Interviewer: The target is bacterial methionine--tRNA ligase: MGSTDADGALLDFERVDVRVGTVARCEAFPEGRYSTHVLWIDLGAELGRMKSLARLVHYGDPSALVGRQVLCLVGLEPRQIGSHTSQVLTLAVPDANGDAVLVVPDPNAAGGDVPAGGRLF

The starting minibinder is: HRRREREAAALARFGRLASEELGPDATVDDLEEFVLAYGTALLPLSLVIRILRKAEALKGNPEAFKEFLEELKSAEEDYRRRQ

Co-folded model of the target and the binder:
Amino acid sequence: MGSTDADGALLDFERVDVRVGTVARCEAFPEGRYSTHVLWIDLGAELGRMKSLARLVHYGDPSALVGRQVLCLVGLEPRQIGSHTSQVLTLAVPDANGDAVLVVPDPNAAGGDVPAGGRLF
Amino acid sequence: HRRREREAAALARFGRLASEELGPDATVDDLEEFVLAYGTALLPLSLVIRILRKAEALKGNPEAFKEFLEELKSAEEDYRRRQ
Repeated sequence: MGSTDADGALLDFERVDVRVGTVARCEAFPEGRYSTHVLWIDLGAELGRMKSLARLVHYGDPSALVGRQVLCLVGLEPRQIGSHTSQVLTLAVPDANGDAVLVVPDPNAAGGDVPAGGRLF
Repeated sequence: HRRREREAAALARFGRLASEELGPDATVDDLEEFVLAYGTALLPLSLVIRILRKAEALKGNPEAFKEFLEELKSAEEDYRRRQ
């Protein structure tokens, strides 16, 4: 009963801290074994700019990501990958081949961008 | 019921990919990069967090880490056995 309780599921969902970030800088990461990109992401005034290492094989031009908004899981302990500290997880869904497709606010919504740091609720 | 079945299926797919991508000498750092790189597309976020936390807890224990890594790699076979 509790595991199928819609109110209980909503409480569990709210424990996961997912925020909108704006990509401030993005570089290829050729020395990465699995990751392909380093993203510096502005997550609003509270969280500031944070770094994420990600495998983004469909996003071959890193500069095209600059200015775009993405969703990030925050609150993870930082992890060292090569010379970079990865602080947040850039969220994606798999395509048919299992390759990441970024989860983003709808870019076609009126007004364009949403506030950075806004929490998925 | 469904959440546990989805977790098991996701872990099975992740385990197959881990077997393909992580060699027998993979370190905690290798697994952490692998999970960060592949996990957002393949795993529920709760599993991503749990795997990362477990890997970090095992940094000082290479034997236990190797056992954990092999458990992850065997997840597809374990899932198929239960089908």

Designer: All structures and outcomes here are computed predictions, not measurements.

Interviewer: What do you predict for target engagement when binder alanine 41 mutates to leucine?

Designer: Probably no change. In helix 2, alanine already touches target Pro94 and Ala100. Leucine also reaches Ala92 and Val93, without evident benefit, so the starting design remains the current lead.

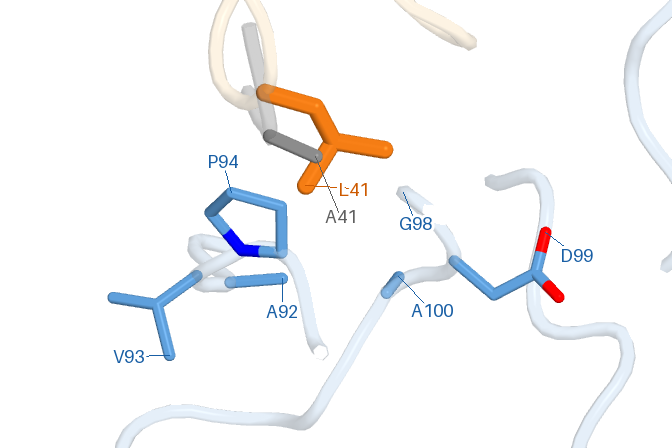
Alanine 41 to leucine near target Pro94 and Ala100, with the old side chain gray, the new orange and target residues blue. Here and below, any dashes link polar atoms that lie close in one sampled model; the discussion ignores those that don't recur across predictions.

Interviewer: Is binding lower or higher after leucine 42 to threonine?

Designer: Essentially the same, as modelled. This helix 2 leucine only grazes target Gly98, so there seems little to lose when threonine makes no lasting contact.

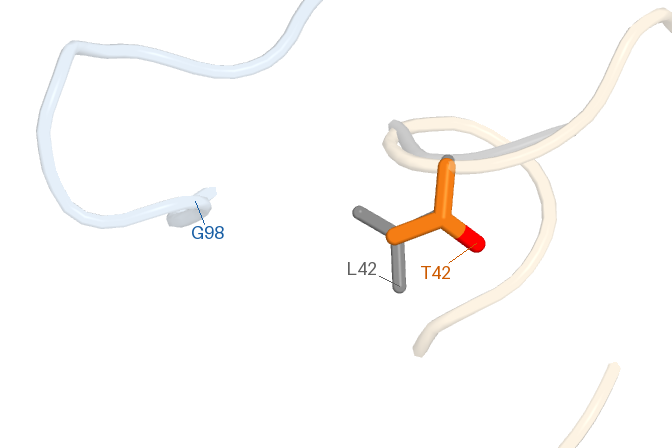
Leucine 42 to threonine beside target Gly98.

Interviewer: Is combining tyrosine 38 to tryptophan, alanine 41 to serine and leucine 52 to glutamate harmful or helpful?

Designer: Very harmful, the prediction suggests, with no reliable placement of the binder. Tyr38 normally lies against target Tyr34 and hydrogen-bonds to Arg55, while binder Leu52, in helix 3, rests on target Arg79. Added bulk or polarity could disturb these contacts, but no single mutation can be blamed.

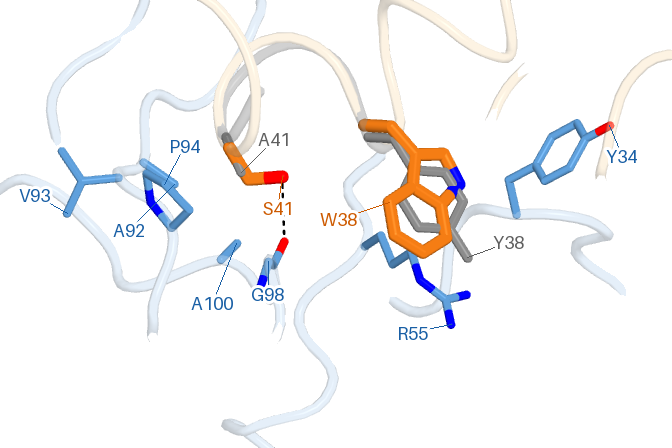
Alanine 41 to serine and tyrosine 38 to tryptophan near target Tyr34, Arg55 and Pro94.

Interviewer: Does a variant with leucine 22 to methionine, glutamate 33 to arginine and isoleucine 49 to methionine bind worse than the current lead?

Designer: Yes, it is predicted to, and its position is uncertain. In the lead, loop residue Leu22 touches target Tyr34, and Ile49 meets target leucines. Binder Glu33, in helix 2, hydrogen-bonds to the target backbone at Arg33, Tyr34 and Ser35. Arginine cannot accept those bonds, though either methionine might also contribute.

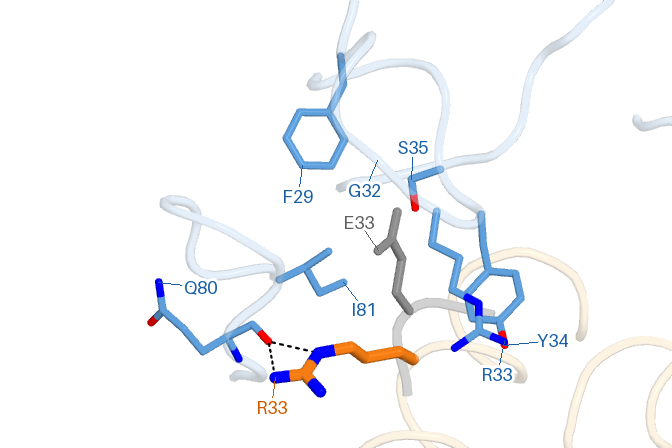
Glutamate 33 to arginine beside target Arg33, Tyr34 and Ser35.

Interviewer: What does isoleucine 49 to serine do to the strength of the complex?

Designer: It weakens the modelled complex. Isoleucine extends from helix 3 onto target Leu73 and Leu76, and small, polar serine loses both. Binder Leu52 also stops packing against target Arg79. A new salt bridge from binder Arg3 to target Asp12 apparently cannot compensate.

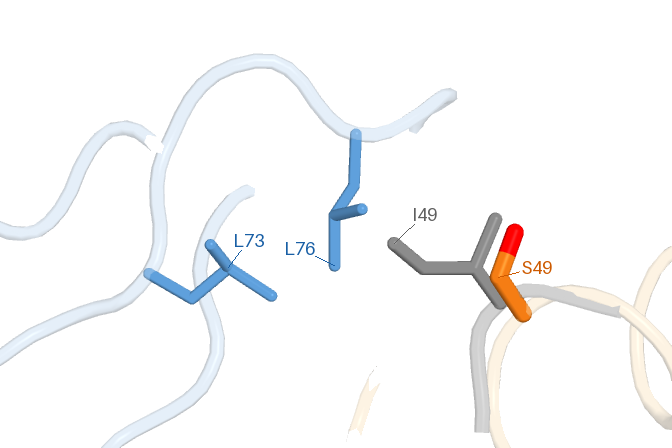
Isoleucine 49 to serine near target Leu73 and Leu76.

Interviewer: How do aspartate 30 to glutamine and glutamate 33 to serine change binding?

Designer: They leave predicted binding as is. Position 30 loses its salt bridge to target Arg33, and position 33 its backbone hydrogen bonds, though serine still touches target Tyr34. The contacts don't explain this tolerance.

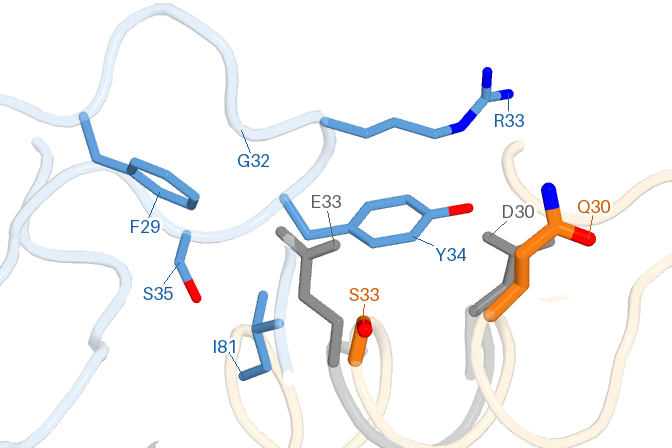
Glutamate 33 to serine and aspartate 30 to glutamine near target Arg33 and Tyr34.

Interviewer: What would leucine 45 to glycine mean for engagement?

Designer: Probably much weaker engagement, and no dependable binding arrangement emerges. Leucine only brushes target Val16, Leu73, Leu89 and Leu91. Glycine may leave a gap over that hydrophobic patch, or destabilize helix 3 itself.

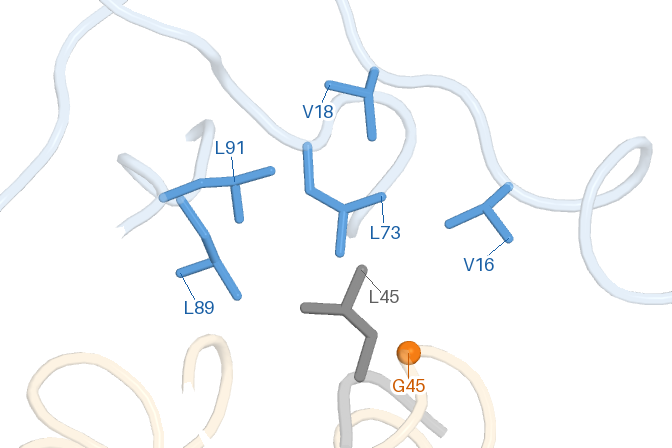
Leucine 45 to glycine near target Val16, Leu73, Leu89 and Leu91.

Interviewer: Does binding fall or rise with leucine 52 to alanine?

Designer: It is predicted to fall. Leucine lies against target Arg79 and hydrogen-bonds to it through the binder backbone. Alanine hardly reaches it, suggesting the larger side chain holds the arginine in position for that bond.

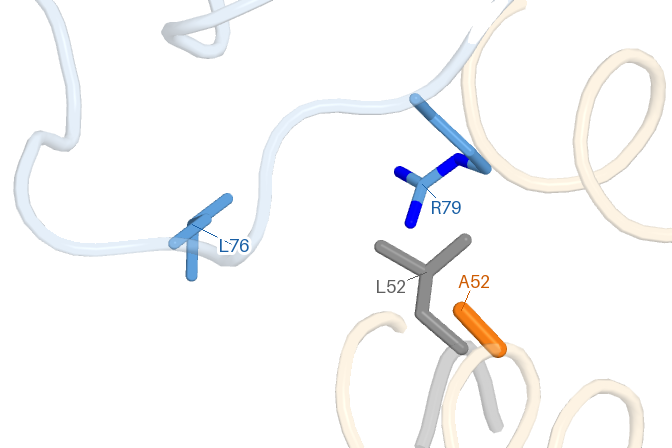
Leucine 52 to alanine beside target Leu76 and Arg79.

Interviewer: Does threonine 40 to proline hurt or help?

Designer: It helps greatly in the prediction, and this variant becomes the current lead. Both residues touch target Leu89, and a salt bridge appears between binder Arg4 and target Asp5. Proline might favorably shape helix 2, but the local contacts don't explain such a gain.

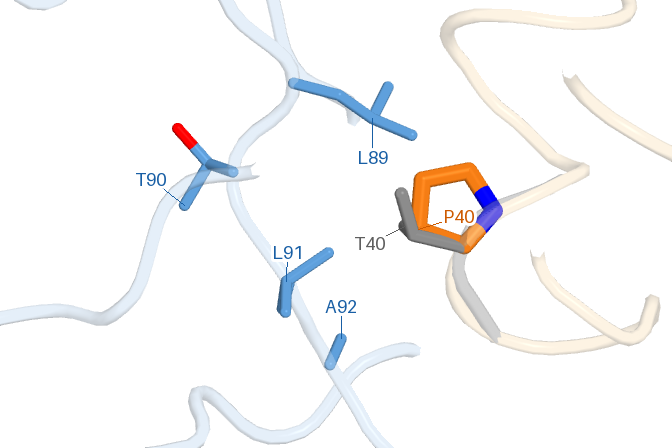
Threonine 40 to proline near target Leu89 and Leu91.

Interviewer: Is the binder worse after alanine 41 to isoleucine, arginine 53 to glutamate and glutamate 56 to arginine?

Designer: No, it is expected to bind better, and all three mutations carry forward. Ile41 adds target Ala92 and Val93, although leucine did that without benefit. In helix 3, positions 53 and 56 previously just skimmed target Arg79. Now Glu53 forms a salt bridge with target Arg15, while Arg56 sits near Arg79's like charge. Binder Leu45 also settles onto target Val16. The credit cannot be divided.

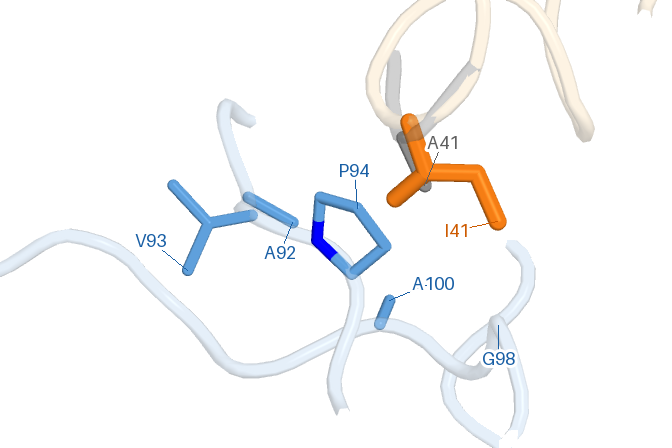
Alanine 41 to isoleucine near target Ala92, Val93, Pro94 and Ala100.

Interviewer: How does alanine 37 to threonine affect the complex's strength?

Designer: It sharply weakens the predicted complex. Threonine keeps alanine's contacts with target Tyr34 and Arg55 and adds a hydrogen bond to Ser35. However, binder Glu21 stops packing on target Tyr34, and binder Glu7 approaches the like-charged target Asp12. A branched side chain may crowd this part of helix 2 and shift the binder.

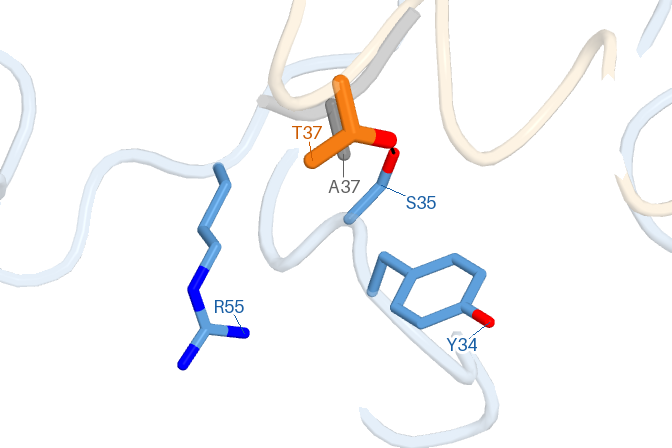
Alanine 37 to threonine beside target Tyr34, Ser35 and Arg55.

Interviewer: Briefly, how do aspartate 29 to threonine and arginine 56 to methionine change binding?

Designer: They boost predicted binding, and both join the current lead. Threonine, in helix 2, reaches target Ile81, where aspartate had no stable contact. Methionine lies against target Glu77 and Arg79, plausibly relieving charge repulsion. Binder Glu33 also fits more closely against its target loop, though binder Leu36 leaves target Arg79. Either mutation could be responsible.

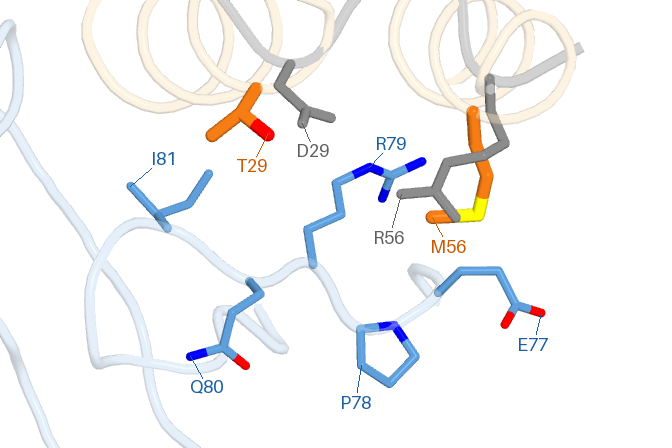
Arginine 56 to methionine and aspartate 29 to threonine near target Glu77, Arg79 and Ile81.

Interviewer: What do you expect for engagement from glutamate 33 to tryptophan with leucine 52 to tyrosine?

Designer: Probably far weaker engagement, with no trustworthy docking. In the lead, Glu33 nestles against target Gly32 through Ser35, and Leu52 against target Leu76 and Arg79. An aromatic ring may be too bulky at either site.

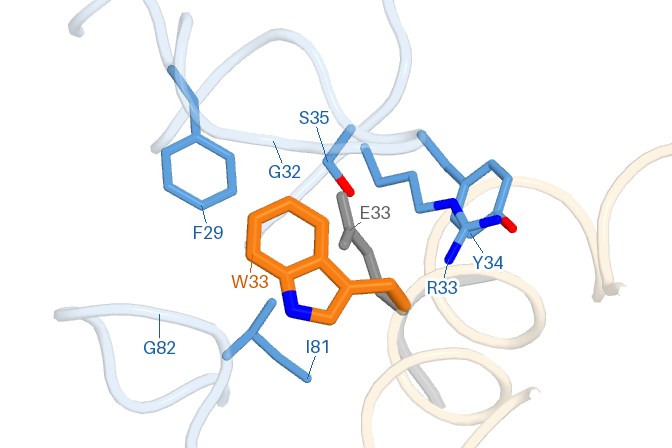
Glutamate 33 to tryptophan, overlaid on the earlier design's pose, near target Arg33, Tyr34 and Ile81.

Interviewer: Is binding lower or higher with glutamate 33 to serine and proline 40 to isoleucine?

Designer: Lower, as computed. Serine loses the backbone hydrogen bonds, and binder Asp30 loses its salt bridge to target Arg33. Isoleucine keeps target Leu89 and adds Leu91. Similar losses were tolerated earlier, which casts suspicion on removing proline, but the background differs now.

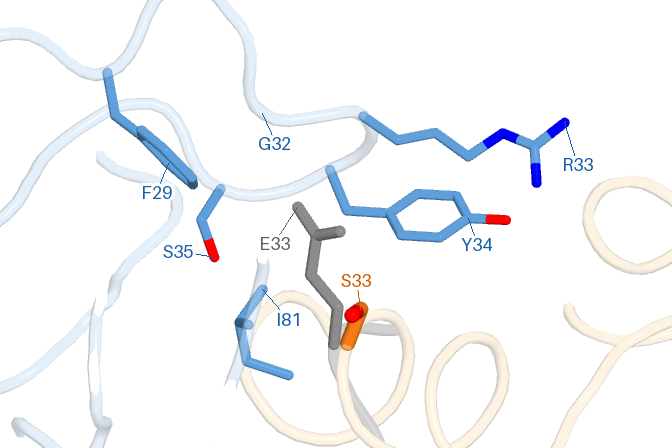
Glutamate 33 to serine near target Tyr34 and Ile81.

Interviewer: Are glutamate 33 to tyrosine and leucine 52 to isoleucine harmful or helpful?

Designer: Strongly harmful, by prediction, and the binder has no convincing placement. Tyrosine removes the carboxylate that meets the target loop's backbone, and isoleucine branches differently beside target Leu76 and Arg79. Their effects cannot be separated.

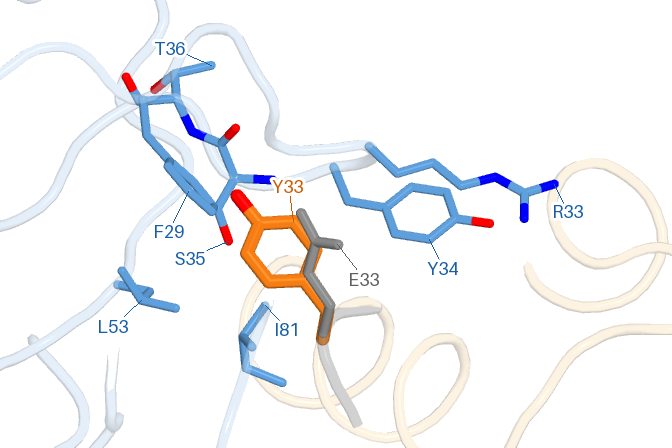
Glutamate 33 to tyrosine, overlaid on the earlier design's pose, near target Arg33, Tyr34 and Ser35.

Interviewer: Does proline 40 to lysine make a worse binder than the current lead?

Designer: Yes, a far worse one in the model. Lysine keeps target Leu89, reaches Ala92 and hydrogen-bonds to Thr90. Those gains may not repay burying a charge or losing proline's backbone constraint.

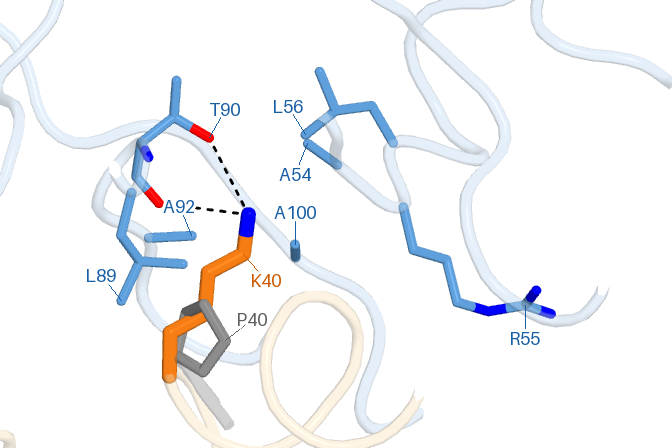
Proline 40 to lysine near target Leu89, Thr90 and Ala92.

Interviewer: What do proline 40 to tyrosine and arginine 50 to tyrosine do to the complex?

Designer: They greatly weaken it in the prediction. Tyr40 spreads from target Leu89 onto Leu91, Ala92 and Ala100, but binder Leu36 loses Leu89 and binder Ile41 loses Ala100, suggesting the ring displaces its neighbors. In helix 3, Tyr50 removes a like charge near target Arg15 but makes no sustained contact. Its share is unknown.

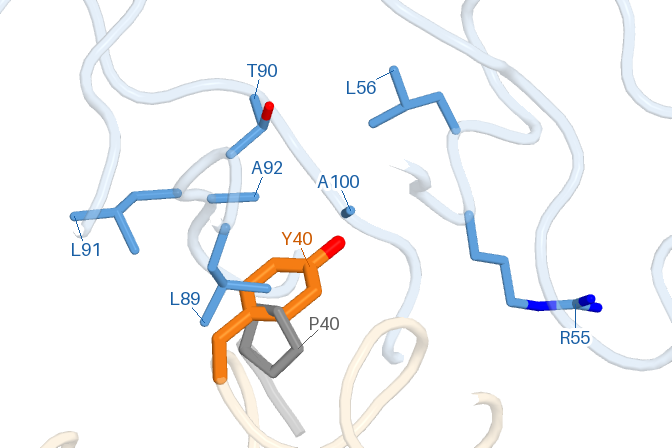
Proline 40 to tyrosine near target Leu89, Leu91, Ala92 and Ala100.

Interviewer: How does binding change with glutamate 21 to lysine, glutamate 32 to lysine and leucine 52 to arginine?

Designer: Predicted binding erodes severely, leaving the binder's position unresolved. In the lead, Glu21 in helix 1 contacts target Tyr34, and Glu32 in helix 2 forms a salt bridge with target Arg79. Positive charges at 32 and 52 could repel that arginine, though neither is tested alone.

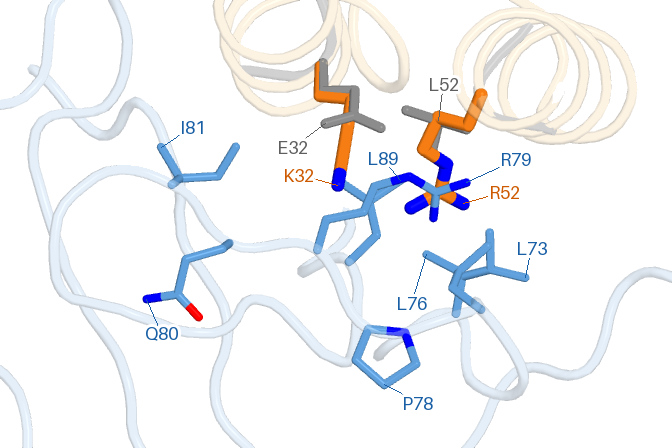
Leucine 52 to arginine and glutamate 32 to lysine, overlaid on the earlier design's pose, near target Leu76 and Arg79.

Interviewer: Which design comes out best overall?

Designer: The one carrying Thr29, Pro40, Ile41, Glu53 and Met56. It has a confidently modelled interface and far better predicted binding than the start: HRRREREAAALARFGRLASEELGPDATVTDLEEFVLAYGPILLPLSLVIRILEKAMALKGNPEAFKEFLEELKSAEEDYRRRQ

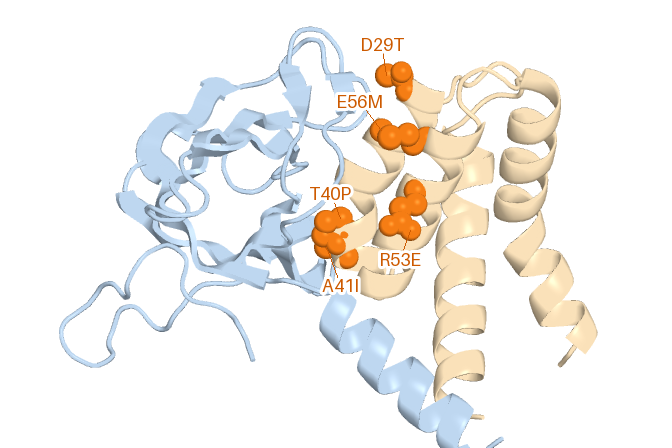
The final complex, with the target pale blue, the binder pale orange and side chains differing from the start as orange spheres.

Interviewer: What does this target want from a binder?

Designer: The predictions favor hydrophobic binder residues Leu45 and Ile49 over target Val16, Leu73 and Leu91, and Leu52 against target Leu76 and Arg79. They favor proline at binder position 40 and a small alanine at 37, beside target Tyr34 and Arg55.

With less certainty, since the mutations came in groups, they favor binder Tyr38 at target Arg55, acidic Glu32 and uncharged Met56 around target Arg79, and Thr29 against target Ile81. Binder Glu33 suits the target loop's backbone, although serine is tolerated in one setting. Binder position 41 accepts several nonpolar sizes.

The predictions argue against shrinking binder positions 45, 49 or 52, replacing Pro40 or enlarging Ala37, and probably against bulk at 33 or positive charge near target Arg79. Extra contacts alone do not ensure better predicted binding.